Biochemist: The target is the B5 domain of the phenylalanine--tRNA ligase beta subunit from Mesomycoplasma hyopneumoniae: SKKTFLDLNYNELKEILGLELSQEDISKTNLILEKIGYNFDNTSFSPPFYRVDIEFFADYAADFLRFYGLEKLKD

The starting design is a 73-residue minibinder: NLKEKIEEFKKKFNEYKEKVKDDPEFRKKFRFLRSMLVVTIAAYKIGEIDYAKKAFSRLKKRFDKTVKEFENQ

A model of the two together, with the target as the first chain:
């Protein structure tokens, strides 16, 4: 298999996004990402095989933001 | 407008990235700044303009601090 795993760092995610994310926020969002083809290990992740554009942690962070939900950024 | 400001920043960012390419400490800092830029652009593209403005402001502030650190060494 040619699966590529990237390092997963939730402190970096919070810092890049500038958001105070709870463990619940992260877990819910990652579960959604798993349904579209992400795989998560304890310390790493791999993007969906059909997403050739997910090359760096920042690309995951952008997908995370998209699925985290616009309602969380309101108010 | 915000798109024009982001494009102007991208040019400035790329110019400075070249200045620090041979400094491992600052190369690492610029990789993080690039991550912030990616998120700013992504937020703009999905229509989260208020968030994109805040993300861009944080990016510029951190960029300016990093540049000053580099120039003061």
């Amino acid at each position: 298999s040619k699966k590529t795993f990237l390092d997963l760092n939730y402190n970096e995610l919070k810092e890049i996004l500038g958001l105070e994310l709870s463990q619940e926020d992260i877990s819910k969002t990652n579960l959604i990402l798993e349904k579209i083809g992400y795989n998560f290990d304890n310390t790493s992740f791999s993007p969906p095989f059909y997403r050739v554009d997910i090359e760096f942690f920042a690309d995951y962070a952008a997908d995370f933001l998209r699925f985290y939900g616009l309602e969380k950024l309101k108010d | 407008n915000l798109k024009e400001k982001i494009e102007e920043f991208k040019k400035k960012f790329n110019e400075y990235k070249e200045k620090v390419k041979d400094d491992p400490e600052f190369r690492k800092k610029f990789r993080f700044l690039r991550s912030m830029l990616v998120v700013t652009i992504a937020a703009y593209k999905i229509g989260e303009i208020d968030y994109a403005k805040k993300a861009f402001s944080r990016l510029k502030k951190r960029f300016d601090k990093t540049v000053k650190e580099f120039e003061n060494q």

Where do they meet?

Structural biologist: The binder's second helix lies against target E15, I16, L17 and A58. The following loop and third helix reach target L65 and L73 and the stretch from E15 to L19. Every structure and effect described here is computed, not measured.

Biochemist: What's the binding outcome of Y51K?

Structural biologist: A large predicted reduction. Binder Y51, on helix 3, hydrogen-bonds to the backbone of target L17 and rests against target L19, L65 and L73. With lysine, the binder cannot be placed reliably. A flexible, charged side chain is probably a poor substitute for a ring among leucines.

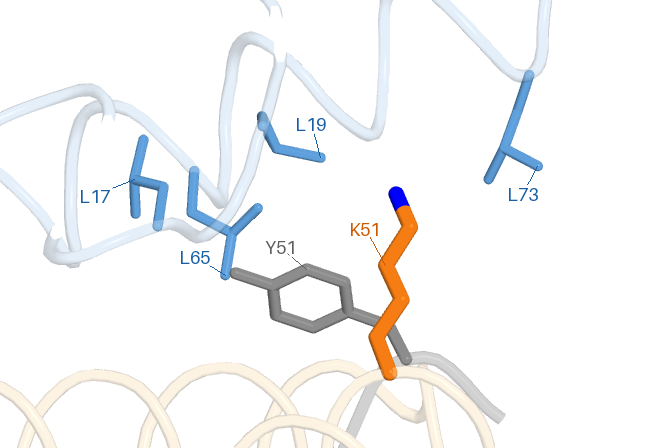
Y51K, with the old side chain in gray, the new one in orange, and target L17, L19, L65 and L73 in blue. These views use one predicted model apiece and draw its polar contacts as dashes; some don't hold up in repeat predictions, and the text doesn't count them.

Biochemist: Should R58L be considered a downgrade from the parent sequence?

Structural biologist: Yes, a steep predicted downgrade. Binder R58, also on helix 3, hydrogen-bonds to the backbone of target L17 and lies against target G18. The mutant has no dependable bound structure, so I can only infer that greasy leucine suits those polar backbone groups badly.

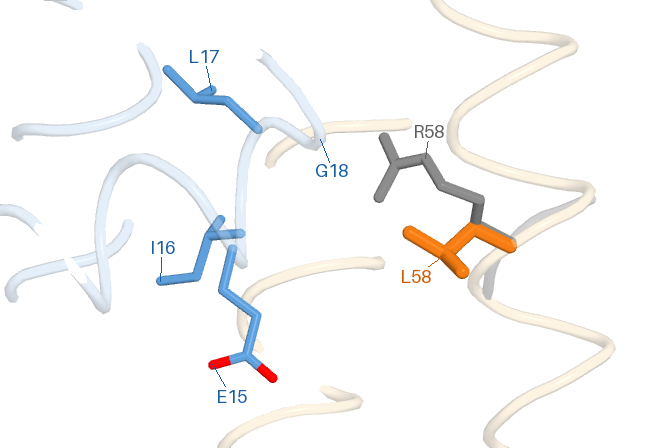
R58L laid onto the parent's pose, beside target E15, I16, L17 and G18.

Biochemist: How does the S35W mutant bind compared with the parent sequence?

Structural biologist: Far more weakly, by prediction. Binder S35, on helix 2, sits against target I16. Tryptophan's contacts are uncertain, but its bulk plausibly holds the helix away from the target.

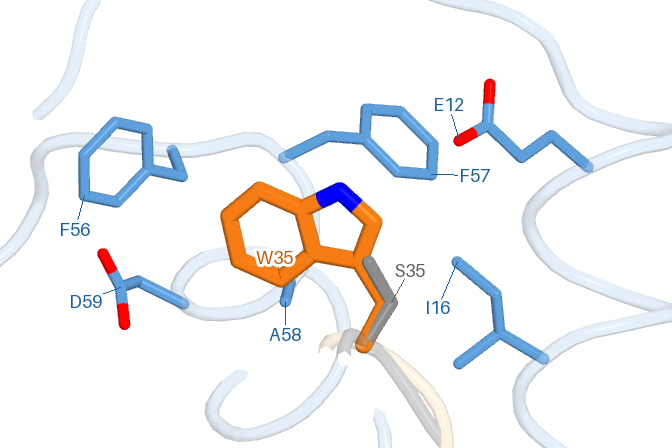
S35W laid onto the parent's pose, with target E12, I16 and F56 through D59.

Biochemist: Is the smaller S35V favourable or unfavourable?

Structural biologist: Strongly unfavourable for predicted binding. The serine's contact with target I16 gives way to an ill-defined complex. Even valine may be too wide here, or the serine hydroxyl may matter in a way the contacts don't reveal.

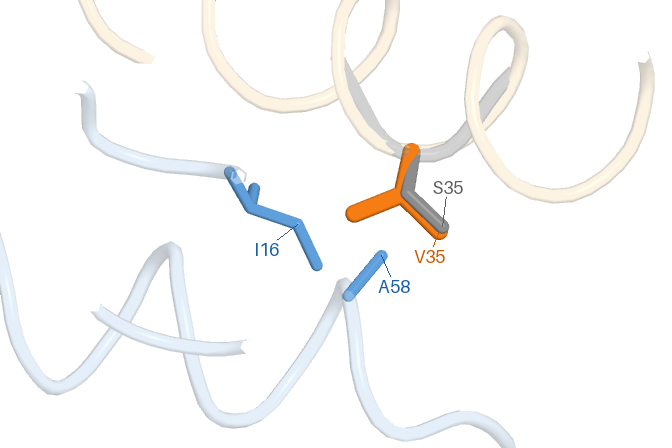
S35V superimposed on the parent's pose, near target I16 and A58.

Biochemist: Tighter or looser binding after R62K?

Structural biologist: Tighter, as modelled. Binder R62, on helix 3, forms a salt bridge with target E15, whereas lysine only grazes it. Elsewhere, binder V39 gains contact with target A61. The positive charge is preserved, but these contacts don't clearly explain the gain. R62K becomes part of the parent sequence.

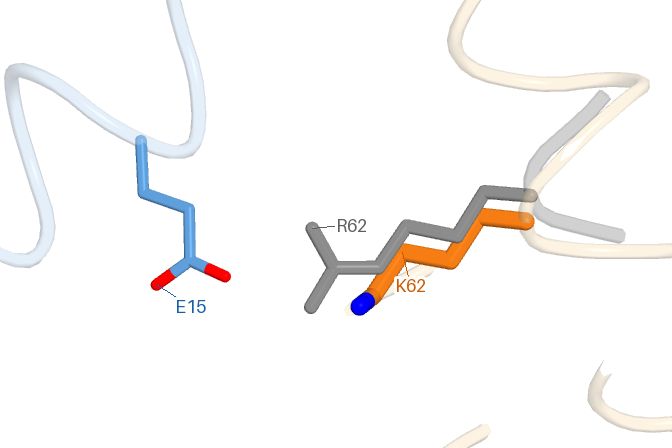
R62K beside target E15.

Biochemist: What does Y51I do to binding?

Structural biologist: It brings a large computed reduction. In this parent, the tyrosine hydrogen-bonds to the backbone of target L17 and touches target L19 and L65; isoleucine yields no trustworthy arrangement. Taken with lysine, this suggests that hydrophobicity alone is insufficient, and that tyrosine's reach, ring or hydroxyl matters.

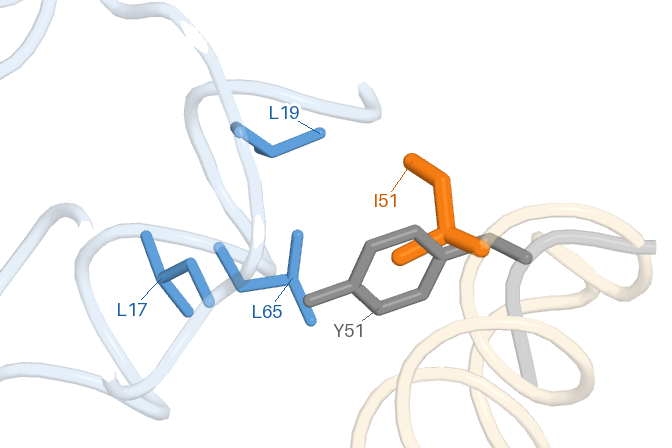
Y51I with target L17, L19 and L65.

Biochemist: Is V38W a downgrade?

Structural biologist: Yes, the prediction is far worse. Binder V38, on helix 2, meets target A58, and with tryptophan the binder's position becomes uncertain. An alanine surface allows a close approach, which a large double ring would probably obstruct.

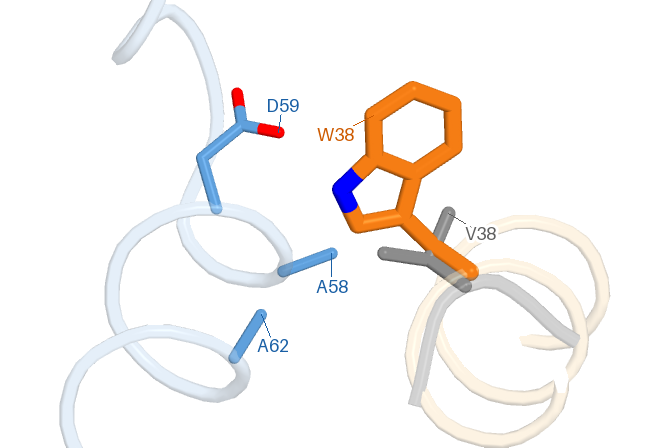
V38W with target A58, D59 and A62.

Biochemist: Describe how A42E binds compared with the parent sequence.

Structural biologist: It is expected to bind about equally well. Binder A42, on helix 2, only brushes target A62 and R66. Glutamate rests against that alanine and forms a salt bridge with the arginine, while binder S35 picks up target A58. The cost of stripping water from the charges may cancel the benefit. The parent keeps alanine.

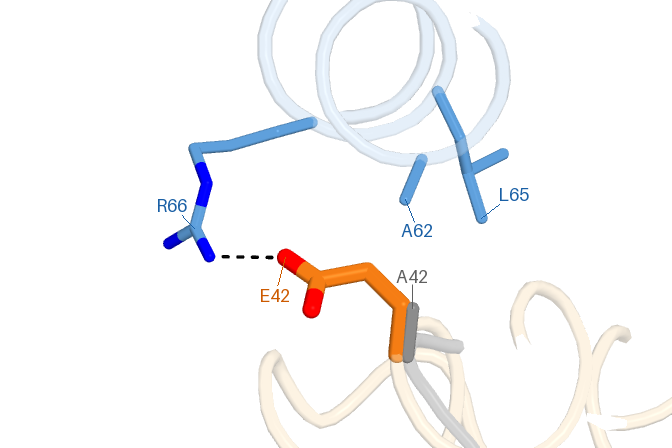
A42E with target A62, L65 and R66.

Biochemist: Is A42S favourable or unfavourable?

Structural biologist: Unfavourable, by prediction. Serine keeps the faint contact with target A62 but not the one with target R66, and binder V39 loses target A61. Perhaps serine brings polarity without the compensating salt bridge that glutamate makes.

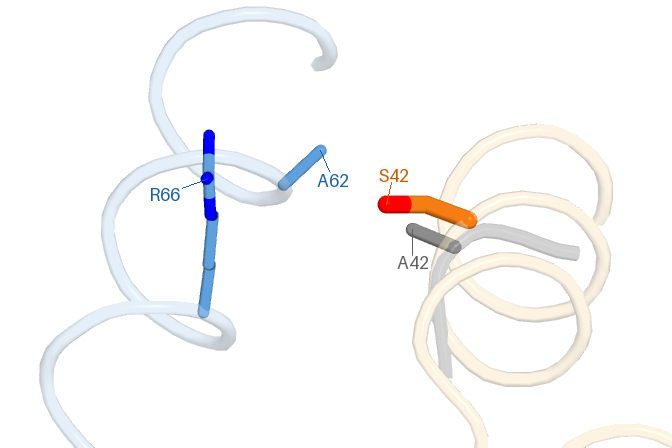
A42S near target A62 and R66.

Biochemist: Tighter or looser after S35M?

Structural biologist: Much looser, as computed. Serine fits against target I16, while the methionine mutant has no well-defined placement. Aromatic, branched and flexible replacements all fare badly, so lack of room is the simplest inference.

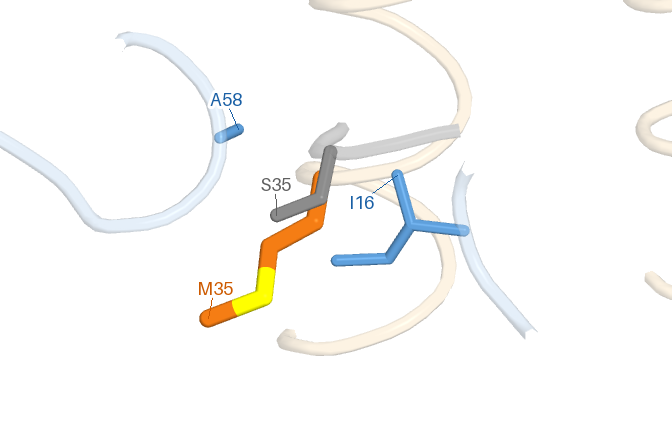
S35M with target I16 and A58.

Biochemist: What's the outcome of R58L now that the parent carries R62K?

Structural biologist: Again a large reduction in predicted binding. Here the arginine hydrogen-bonds to the backbone of target I16 and L17 and touches target G18. Leucine leaves the complex uncertain, so the nearby lysine apparently does not make a nonpolar group acceptable.

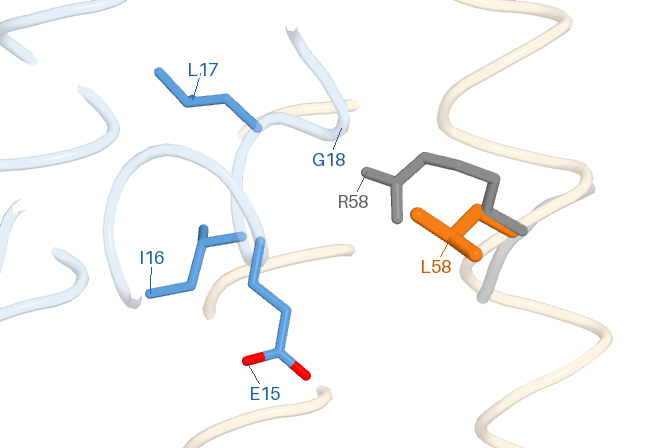
R58L beside target E15, I16, L17 and G18.

Biochemist: Would you call R58V a downgrade?

Structural biologist: Yes, a severe one in the predictions. No reliable arrangement replaces the arginine's contacts with target I16, L17 and G18. Like leucine, valine offers that backbone nothing polar, and its branching may also strain the binder's helix.

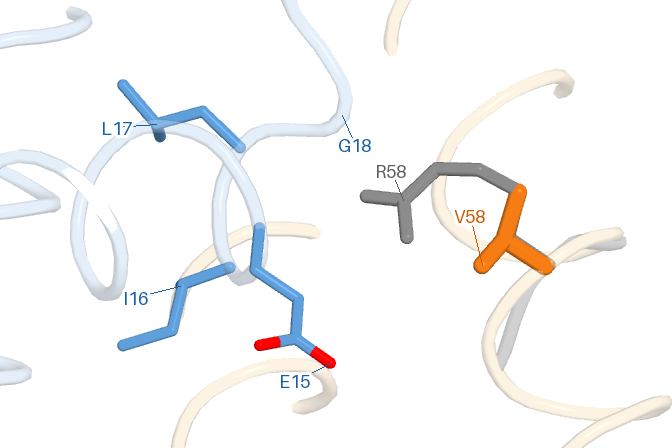
R58V laid onto the parent's pose, with target E15 through G18.

Biochemist: How does V39D compare with the parent sequence?

Structural biologist: It is predicted to bind far more weakly. Binder V39, on helix 2, nestles among target I16, L17 and A61. Aspartate gives no credible bound position, probably because burying a carboxylate in that nonpolar patch is costly.

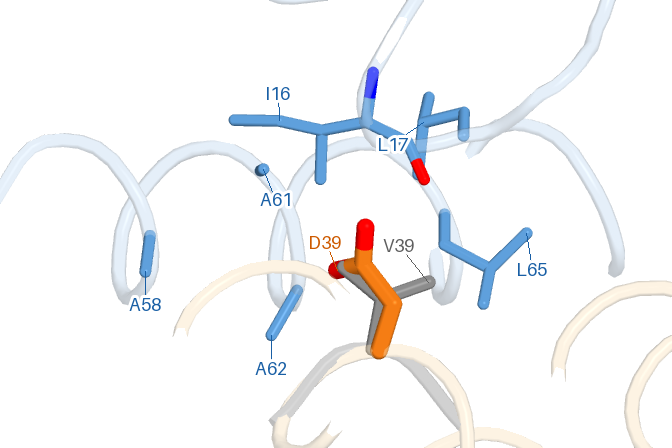
V39D superimposed on the parent's pose, among target I16, L17, A58, A61, A62 and L65.

Biochemist: And V39F, which stays hydrophobic: favourable or unfavourable?

Structural biologist: Strongly unfavourable, as modelled. Valine's fit against target I16, L17 and A61 again gives way to an uncertain complex. Phenylalanine is presumably too large, so this patch seems to select for size as well as hydrophobicity.

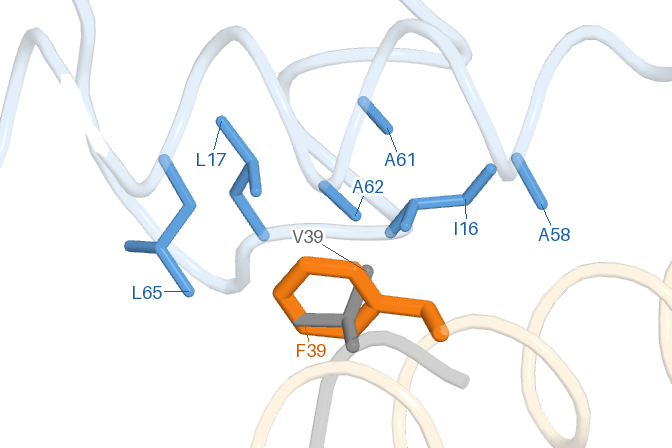
V39F among target I16, L17, A58, A61, A62 and L65.

Biochemist: Tighter or looser after F32I?

Structural biologist: Tighter, by prediction. Binder F32, on helix 2, lies against target E15 and I16, whereas isoleucine meets target E12 and E15. Binder M36 now touches target I16, binder S35 reaches target A58, and binder K62 forms a salt bridge with target E15. Removing the ring may let these neighbours settle closer. F32I joins R62K in the parent sequence.

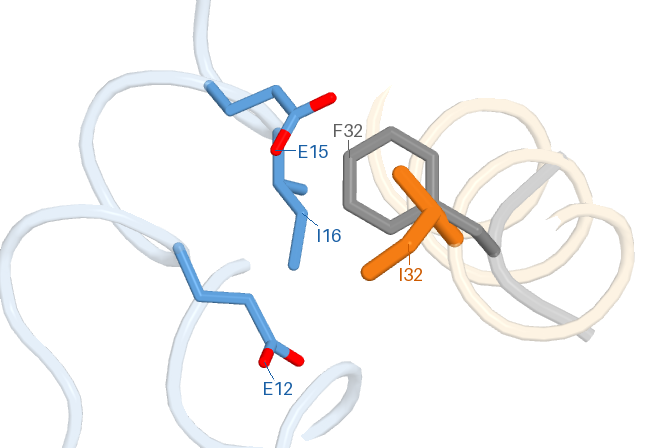
F32I with target E12, E15 and I16.

Biochemist: What's the binding outcome of E48F?

Structural biologist: A large predicted improvement. Binder E48, in the loop between helices 2 and 3, only skims target L73 in this parent. Phenylalanine lies against target L65, R66, G69, L73 and K74, although binder S35 loses target A58. The glycine probably leaves room for a flat ring, while the leucines and the hydrocarbon stems of arginine and lysine give it nonpolar surroundings. E48F is carried forward too.

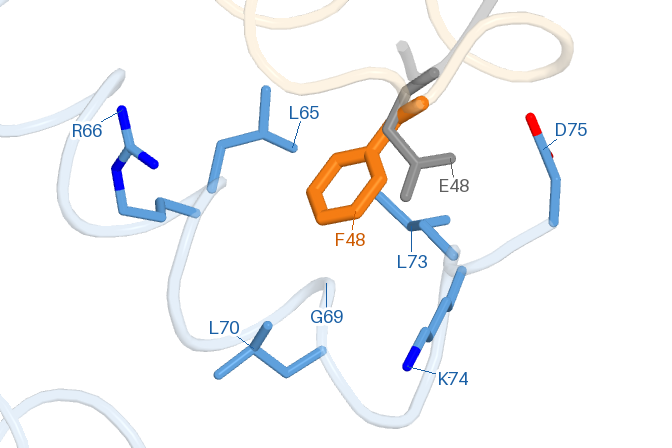
E48F with target L65, R66, G69, L70, L73, K74 and D75.

Biochemist: Should R58S be considered a downgrade from that parent?

Structural biologist: No, it is predicted to be essentially a lateral move. The arginine here hydrogen-bonds to the backbone of target E15 and touches target G18, while serine makes no lasting contact. Those interactions therefore look dispensable in this parent. Small, polar serine may suit the spot better than leucine or valine, or the mutations adopted since may cushion the loss; these mutants cannot separate the two explanations. The arginine stays.

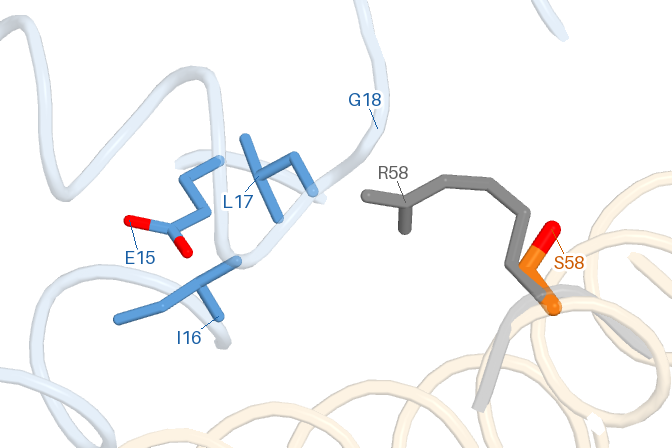
R58S beside target E15, I16, L17 and G18.

Biochemist: Which design comes out best overall?

Structural biologist: F32I/E48F/R62K, which has a confidently modelled interface and is predicted to bind far better than the start: NLKEKIEEFKKKFNEYKEKVKDDPEFRKKFRILRSMLVVTIAAYKIGFIDYAKKAFSRLKKKFDKTVKEFENQ

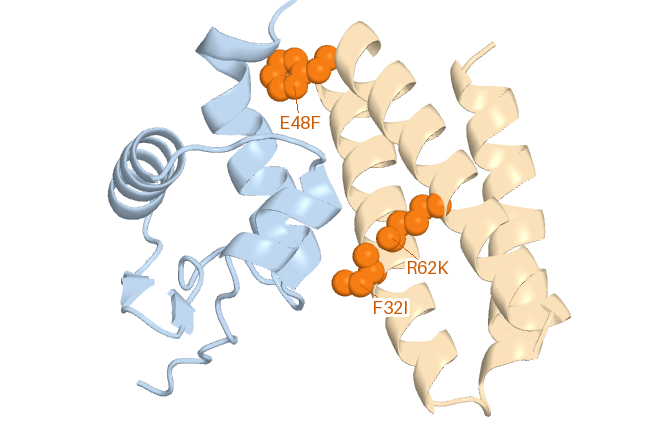
The final complex, with the target in pale blue, the binder in pale orange and the F32I/E48F/R62K side chains as orange spheres.

Biochemist: So what does this target want from a binder?

Structural biologist: The predictions favour aromatic residues against its leucine-rich surface: phenylalanine at binder position 48, over target G69 and against L65 and L73, and tyrosine at binder position 51, which also hydrogen-bonds to the backbone of target L17.

Along binder helix 2, they favour modest size. That means serine at 35 and valines at 38 and 39, facing target I16, L17, A58 and A61, and isoleucine over phenylalanine at 32, with binder M36 also covering target I16. Binder position 42 accepts alanine or glutamate better than serine. Near target E15, lysine is preferred to arginine at binder position 62, while 58 takes arginine or, at least in the final design, serine.

The predictions argue against enlarging binder residues 35, 38 or 39, putting charge at 39, replacing the tyrosine at 51 with lysine or isoleucine, and using leucine or valine at 58. Overall, they reward well-fitted nonpolar contact more dependably than an added salt bridge.